Researcher: The target is a cyclic nucleotide-binding protein from Desulfobacter.

Target sequence: MDSSAACLSKSIIFSGLDARDVEALVPLFSRWVVVPGDVLAQAGHSAQFFFLLEEGTLLVAMEEGRAVVFNRPGDFAGLSMVSLNGTNTATITVLEKGAVWVVSCRDILDLTSHDTQVADTIMNGWQQFFAEKAPFCSNPA

Starting minibinder sequence: SKKELKELEKEYKKEVKMQKKAIKELRKLRKQNADEKEKKKVRREILRLFREAHEIMIEIFALLN

Modelled complex:
């Protein structure tokens, strides 16, 4: 079982992809083993990566003392990267060991720049997330 | 406050409608074989709209929690 493919299928953003389209995305993701205390993103710094949780627990600390815990496979963080040259809105730290799948903002934006079903599916998945899951979702980062 | 939440939800729905409109515009440009600069501009607008919706979503989440 390809772990990145299984993880992609659990997120609303990528769950609409068929197996062929998943094969196009899998090579863009790198698996990071993470341990408690790791800092994956720092608020106010350049948003360079999108994270997809495979296992473990992330603390997503936003400004004004607000924080959310992500611990479900397919949870994702880094949506502020949707604007190239954006900055992180949260600091993401690891609370429990696990793994995340990581893709660069540039690679995702480049992928979505083409007239392809993959690009359509990703953009529709993002739009669906905003229309159907947020703001009532426990995964705001 | 309840009033503040309603205003944010109204703004959020506006952003979502703009996202749908921009996605349709991108599909139209692709169907028309528009040049890359024009399509790139619309793609950047879609991503900006996603970012703005995300910011509003965080504010709404904070009011609900």
């Amino acid at each position: 079982m390809d772990s990145s493919a299984a993880c992609l299928s659990k997120s609303i953003i990528f769950s609409g992809l068929d197996a062929r389209d998943v094969e196009a995305l899998v090579p863009l993701f790198s698996r990071w083993v993470v341990v408690p205390g790791d800092v994956l993103a720092q608020a106010g710094h350049s948003a360079q990566f999108f994270f997809l949780l495979e296992e473990g627990t992330l603390l997503v600390a936003m400004e004004e003392g607000r924080a959310v815990v992500f611990n479900r496979p397919g949870d994702f963080a880094g949506l502020s990267m949707v604007s190239l040259n954006g900055t992180n809105t949260a600091t993401i730290t690891v609370l429990e060991k696990g793994a995340v799948w990581v893709v660069s903002c540039r690679d995702i934006l480049d992928l979505t720049s083409h007239d392809t079903q993959v690009a359509d599916t990703i953009m529709n998945g993002w739009q669906q997330f905003f229309a159907e899951k947020a703001p009532f979702c426990s995964n705001p980062a | 406050s309840k009033k503040e939440l309603k205003e944010l939800e109204k703004e959020y729905k506006k952003e979502v409608k703009m996202q749908k409109k921009a996605i349709k515009e991108l599909r139209k440009l692709r169907k028309q074989n528009a040049d890359e600069k024009e399509k790139k501009k619309v793609r950047r607008e879609i991503l900006r709209l996603f970012r703005e919706a995300h910011e509003i979503m965080i504010e709404i989440f904070a009011l609900l929690n």

Modeller: All structures and outcomes here are computed predictions, with no affinity measurements behind them.

Researcher: What happens with binder mutations Arg27 to Thr, Arg30 to Tyr and Phe61 to Asn?

Modeller: The modelled interaction gets much weaker. In the binder's first helix, Arg27 originally hydrogen-bonds to target Asn124, and Arg30 forms salt bridges with target Asp115 and Asp120. In the second, Phe61 rests against target Val68 and Pro140. The variant cannot be placed reliably, so blaming these lost contacts is an inference.

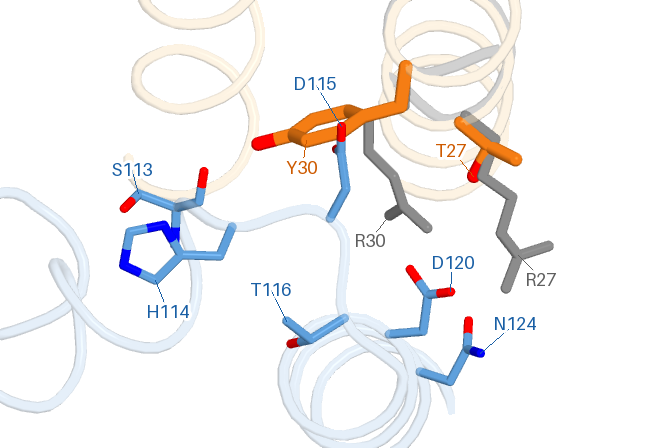
Arg30 to Tyr and Arg27 to Thr are overlaid on the earlier pose near target Asp115, Asp120 and Asn124, with old side chains gray, new ones orange and target residues blue. Here and below, any dashes link polar atoms that lie close in one sampled model; the description keeps to bonds found in a majority of the models.

Researcher: And Arg51 to His with Glu59 to Gln, again from the start?

Modeller: This pair strengthens the modelled interaction and is carried forward. Arg51 only grazes the target, whereas His51 settles against target Ser80. Glu59 has no lasting partner, but Gln59 hydrogen-bonds to target Arg66. Binder Glu55 also gains a hydrogen bond to target Thr89, although some packing elsewhere is lost. Either mutation could be responsible.

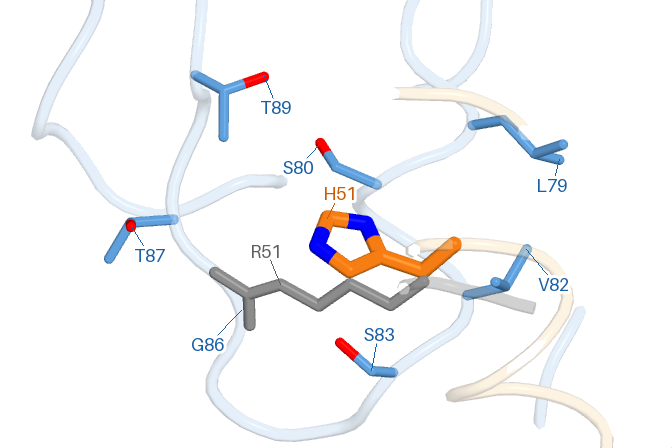
Arg51 to His is shown beside target Ser80, Val82 and Ser83.

Researcher: What about adding Glu9 to Gln and Ile58 to Leu?

Modeller: The modelled interaction gets stronger, and both join the best design so far. Position 9 makes no stable contact either way, while Leu58 lies against target Met62 and Phe70 just as isoleucine does. Leucine's shape may suit that hydrophobic patch better, but the contacts do not explain the gain.

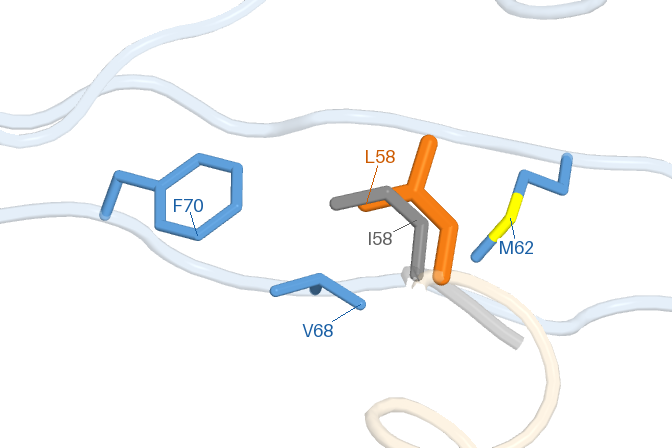
Ile58 to Leu appears with target Met62, Val68 and Phe70.

Researcher: How do His54 to Asp and Met57 to Leu fare in the second helix?

Modeller: They weaken the modelled interaction and are set aside. Asp54 keeps histidine's contacts with target Leu79 and Phe130 but loses target Phe76. Leu57 keeps target Phe129 but loses methionine's contact with target Phe136. The shorter side chains may cover this aromatic surface less fully.

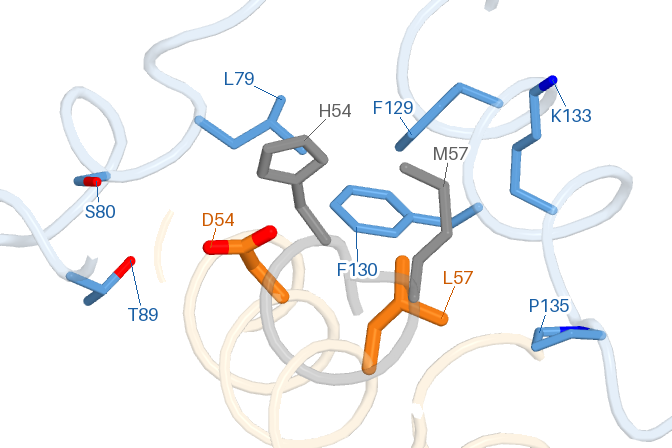
His54 to Asp and Met57 to Leu are drawn with target Leu79, Phe129 and Phe130.

Researcher: What of Arg30 to His with Arg43 to Tyr?

Modeller: The modelled interaction becomes far weaker, with no dependable binding pose. Before the change, Arg30 pairs with target Asp115 and Asp120, while Arg43 hydrogen-bonds to the backbone of target Ser113 and lies along target His114 and Met123. Removing positive charges beside an acidic patch is a plausible cause.

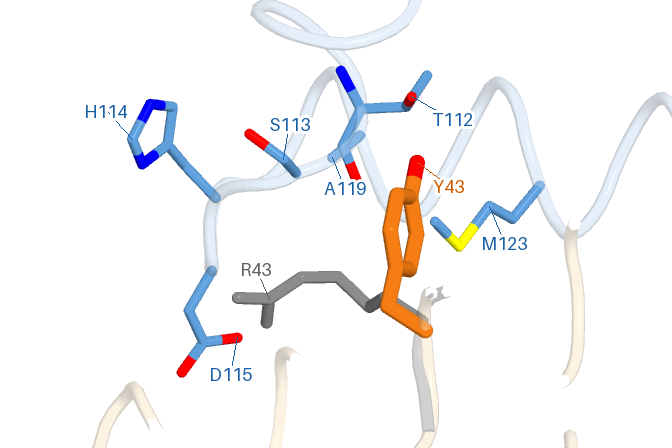
Arg43 to Tyr is overlaid on the earlier pose near target Ser113, His114 and Met123.

Researcher: Suppose the mutations are Gln32 to Glu, Phe50 to Ile and Leu64 to Met.

Modeller: That gives a much weaker modelled interaction. Phe50 nestles among target Met123, Trp126, Gln127 and Phe130, and Ile50 retains only Trp126 and Phe130 of these. Positions 32 and 64 have little or no contact before or after, so losing the broad, flat ring is the likeliest explanation.

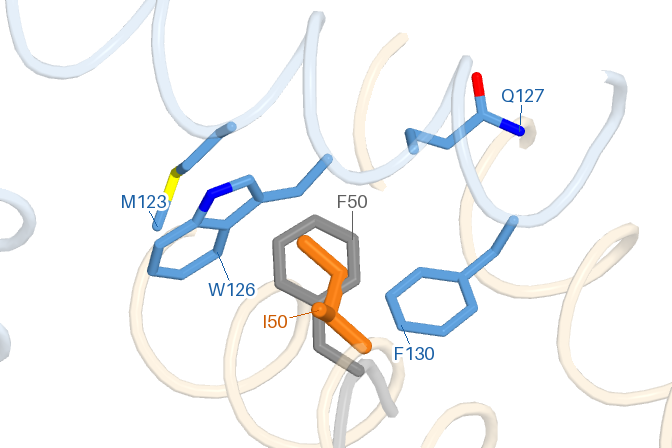
Phe50 to Ile is shown among target Met123, Trp126, Gln127 and Phe130.

Researcher: And Lys3 to Ala with Arg30 to Lys?

Modeller: The modelled interaction stays about the same, so the best design so far stands. Position 3 has no steady partner in either form. Lys30 gives up arginine's packing against target Asp115 but preserves the salt bridges to it and target Asp120, suggesting that charge is what matters here.

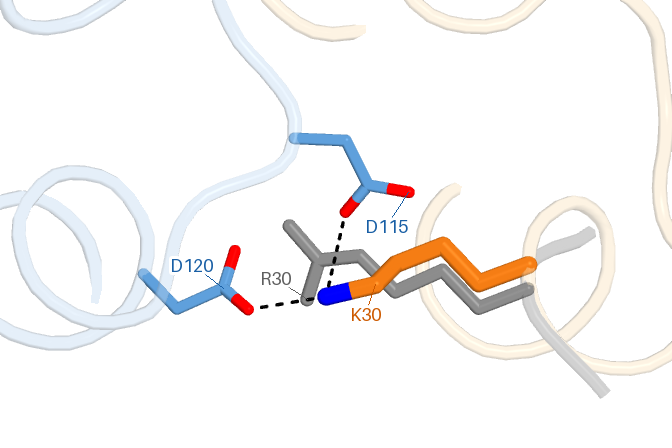
Arg30 to Lys appears beside target Asp115 and Asp120.

Researcher: What comes of combining Arg30 to Lys, Glu36 to Gln and His54 to Asp?

Modeller: The modelled interaction strengthens, and all three are kept. Glu36 sits near the likewise negative target Asp115, and neutral Gln36 presumably relieves that repulsion without making a contact itself. Lys30 keeps its salt bridges, and binder Arg43 gains one with target Asp120. Asp54 again loses target Phe76. Since the earlier designs containing Lys30 or Asp54 bring no gain, Gln36 is the likeliest contributor, though it is never tested alone.

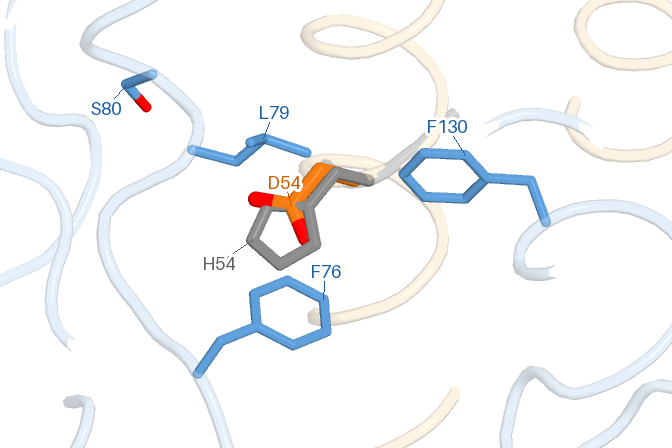
His54 to Asp is drawn with target Phe76, Leu79, Ser80 and Phe130.

Researcher: How does that design respond to Phe50 to Gln and Ala53 to Tyr?

Modeller: Its modelled interaction gets far weaker, and no trustworthy pose emerges. Glutamine puts a polar amide where the ring meets target Met123, Trp126 and Phe130. Little Ala53 also touches target Phe130, so tyrosine may crowd it. Either could disrupt the fit.

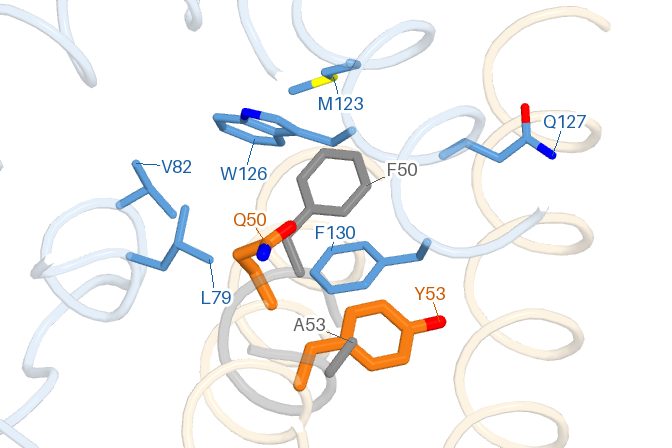
Phe50 to Gln and Ala53 to Tyr appear near target Met123, Trp126 and Phe130.

Researcher: What about Ile23 to Val with Phe50 to Trp?

Modeller: The modelled interaction weakens sharply. Val23 still touches target Gln127, as isoleucine does. Trp50 keeps target Met123, Trp126 and Phe130 but loses target Gln127, and binder Leu47 parts from target Met123. The larger ring may shift the surrounding packing, which would mean that being aromatic is not enough.

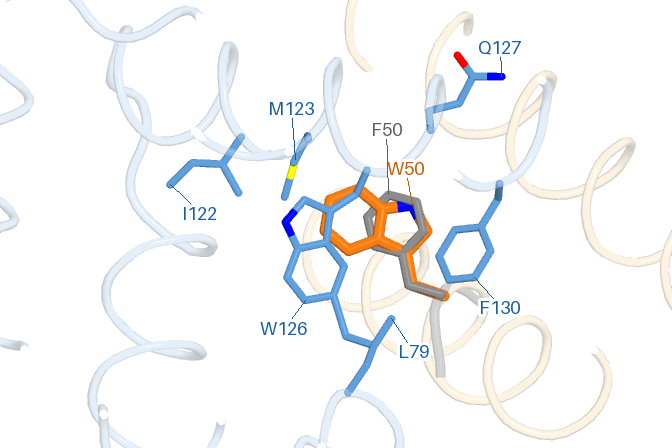
Phe50 to Trp is shown with target Met123, Trp126, Gln127 and Phe130.

Researcher: And Gln9 to Tyr with Lys39 to Gly?

Modeller: The result is a weaker modelled interaction. Tyr9 reaches target Phe136, where glutamine has no lasting contact, but Gly39 forfeits lysine's packing and salt bridge with target Asp115. Glycine also tends to destabilize helices. Those costs may outweigh the new aromatic contact.

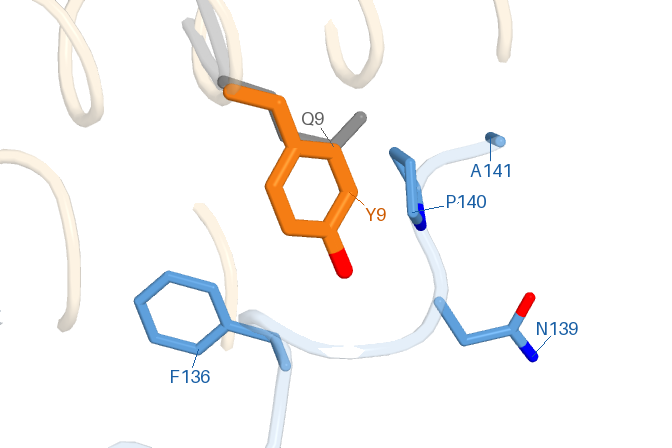
Gln9 to Tyr is drawn near target Phe136 and Pro140.

Researcher: What do Lys13 to Met and Phe50 to Leu do?

Modeller: They make the modelled interaction much weaker. Leu50 retains target Trp126, Gln127 and Phe130 but no longer reaches target Met123. Lys13 brushes target Pro140, whereas Met13 finds no stable partner. Poorer filling at position 50 is plausible, but Met13 may share the blame.

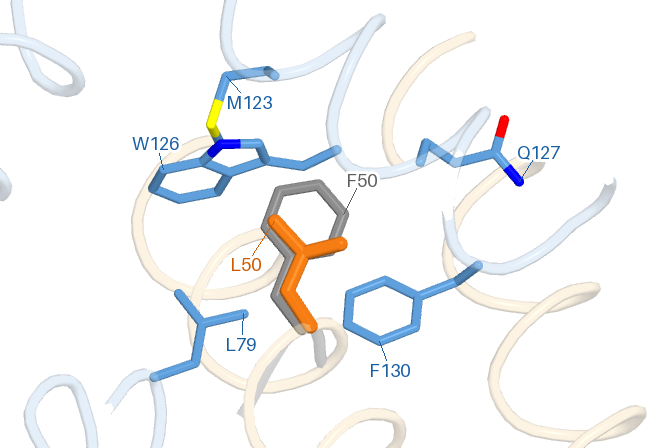
Phe50 to Leu appears among target Met123, Trp126, Gln127 and Phe130.

Researcher: How about Arg43 to Glu with Phe50 to Glu?

Modeller: The modelled interaction is far weaker, and the binder's placement becomes uncertain. In the best design so far, Arg43 forms salt bridges with target Asp115 and Asp120, which glutamate would be expected to repel. Glu50 would bring a charge into the largely hydrophobic site that phenylalanine fills.

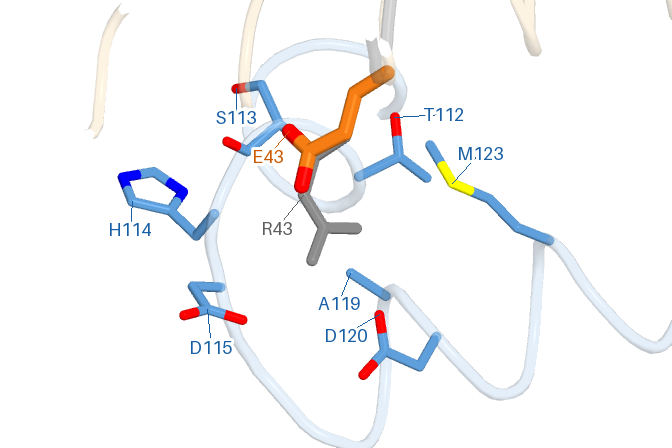
Arg43 to Glu is overlaid on the earlier pose near target Asp115, Asp120 and Met123.

Researcher: What follows from Lys10 to Arg, Lys13 to Met and Asn33 to Gly?

Modeller: A large weakening of the modelled interaction follows. None of these positions holds the target steadily before or after, so their contacts do not explain it. Elsewhere, binder Arg43 loses its salt bridge with target Asp120, and binder Lys40 leaves target Ser113. Glycine in the connecting loop might loosen the helices, though Met13 also appears in another much weaker modelled complex.

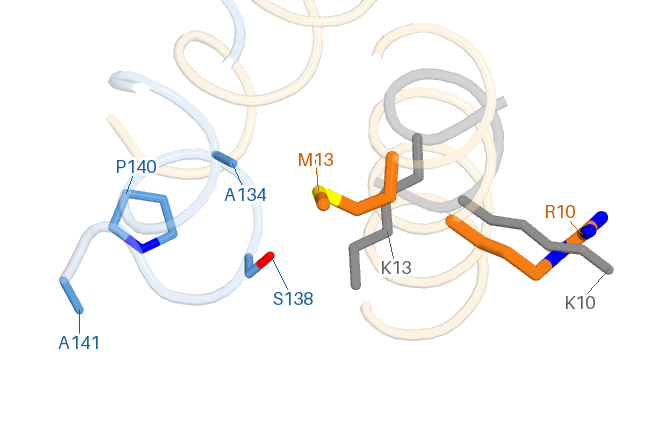
Lys13 to Met and Lys10 to Arg are shown with target Ala134, Ser138 and Pro140.

Researcher: And Ile23 to Val, Gln59 to Lys and Phe61 to Asp?

Modeller: Together they weaken the modelled interaction. Val23 keeps the contact with target Gln127. Gln59 only skims target Met62 and Arg66 in the best design so far, while Lys59 presses a positive charge against that arginine. Position 61 trades a ring against target Pro135 for a carboxylate against hydrophobic target Val68. Both pairings look unfavorable, despite new hydrogen bonds elsewhere.

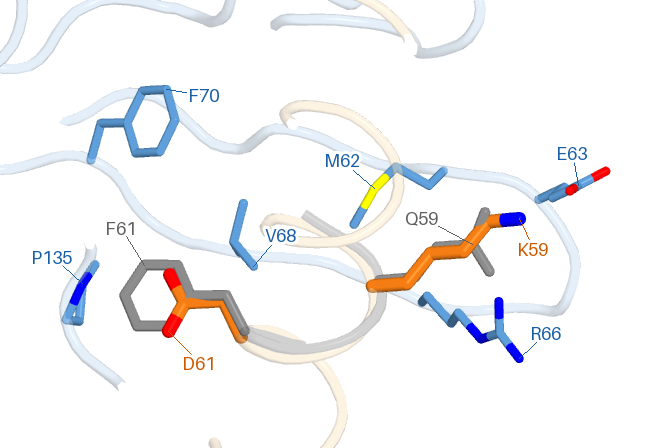
Phe61 to Asp and Gln59 to Lys appear with target Arg66, Val68 and Pro135.

Researcher: What happens with Gln19 to Trp and Lys30 to Gln in the first helix?

Modeller: The modelled interaction gets much weaker, leaving no reliable pose to inspect. Gln19 lies against target Phe130, where tryptophan may be too bulky. Neutral Gln30 cannot replace lysine's salt bridges with target Asp115 and Asp120. The two effects cannot be separated.

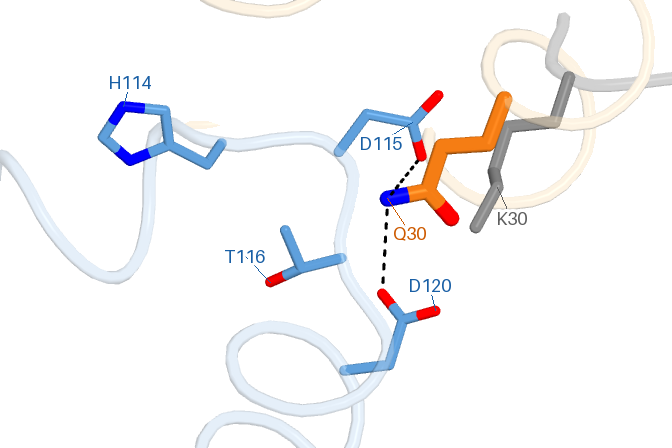
Lys30 to Gln is drawn near target Asp115 and Asp120.

Researcher: What about Arg44 to Trp, Ile46 to Phe and Glu55 to Gln?

Modeller: These weaken the modelled interaction greatly. Trp44 loses arginine's contact with target Leu84, and Gln55 only grazes target Thr89, where glutamate rests. Phe46 still touches target Met123, but binder Leu47 and Phe50 both lose that residue, suggesting that the added bulk displaces its neighbors.

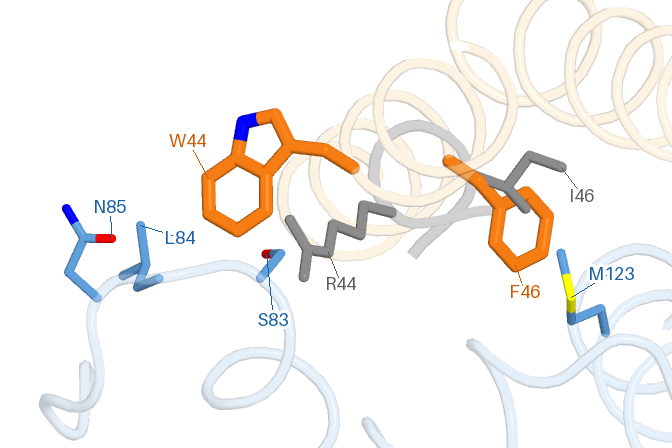
Ile46 to Phe and Arg44 to Trp are shown with target Leu84 and Met123.

Researcher: Which design is best overall?

Modeller: It is the one carrying Glu9 to Gln, Arg30 to Lys, Glu36 to Gln, Arg51 to His, His54 to Asp, Ile58 to Leu and Glu59 to Gln. Its modelled interaction is much stronger than the starting design's, and its interface is predicted with confidence.

Final sequence: SKKELKELQKEYKKEVKMQKKAIKELRKLKKQNADQKEKKKVRREILRLFHEADEIMLQIFALLN

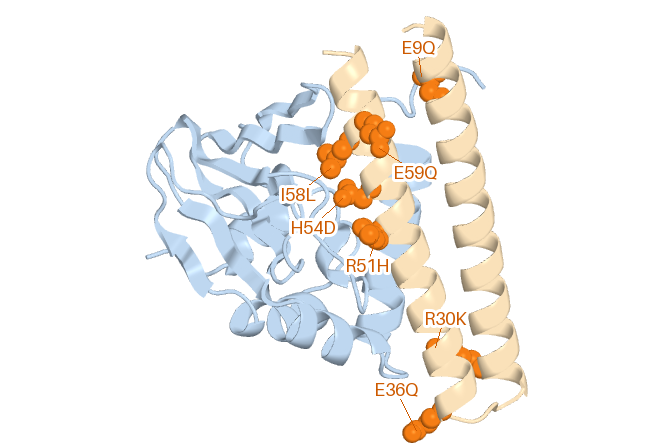
The whole final complex shows the target in pale blue and the binder in pale orange, with side chains that differ from the start as orange spheres.

Researcher: So what does this target want from a binder?

Modeller: The predictions favor a closely fitted hydrophobic core, with binder Phe50 against target Met123, Trp126, Gln127 and Phe130, flanked by binder Ile46, Leu47 and a small Ala53. Binder Tyr12, Val16 and Gln19 also cover target Phe130. Further along, binder Met57, Leu58 and Phe61 supply nonpolar surface for target Phe129, Phe136, Met62, Phe70 and Pro135, while polar binder His51 meets target Ser80.

They also favor positive side chains at binder positions 30, 39 and 43, facing target Asp115 and Asp120, with a neutral residue at 36. Either lysine or arginine serves at 30.

Because the mutations come in groups, individual preferences remain inferences. Still, every design replacing Phe50 has a much weaker modelled interaction. The predictions also argue against crowding that ring, removing the positive charges, making position 61 polar, introducing glycine at 33 or 39, or placing like charges beside target Asp115 or Arg66.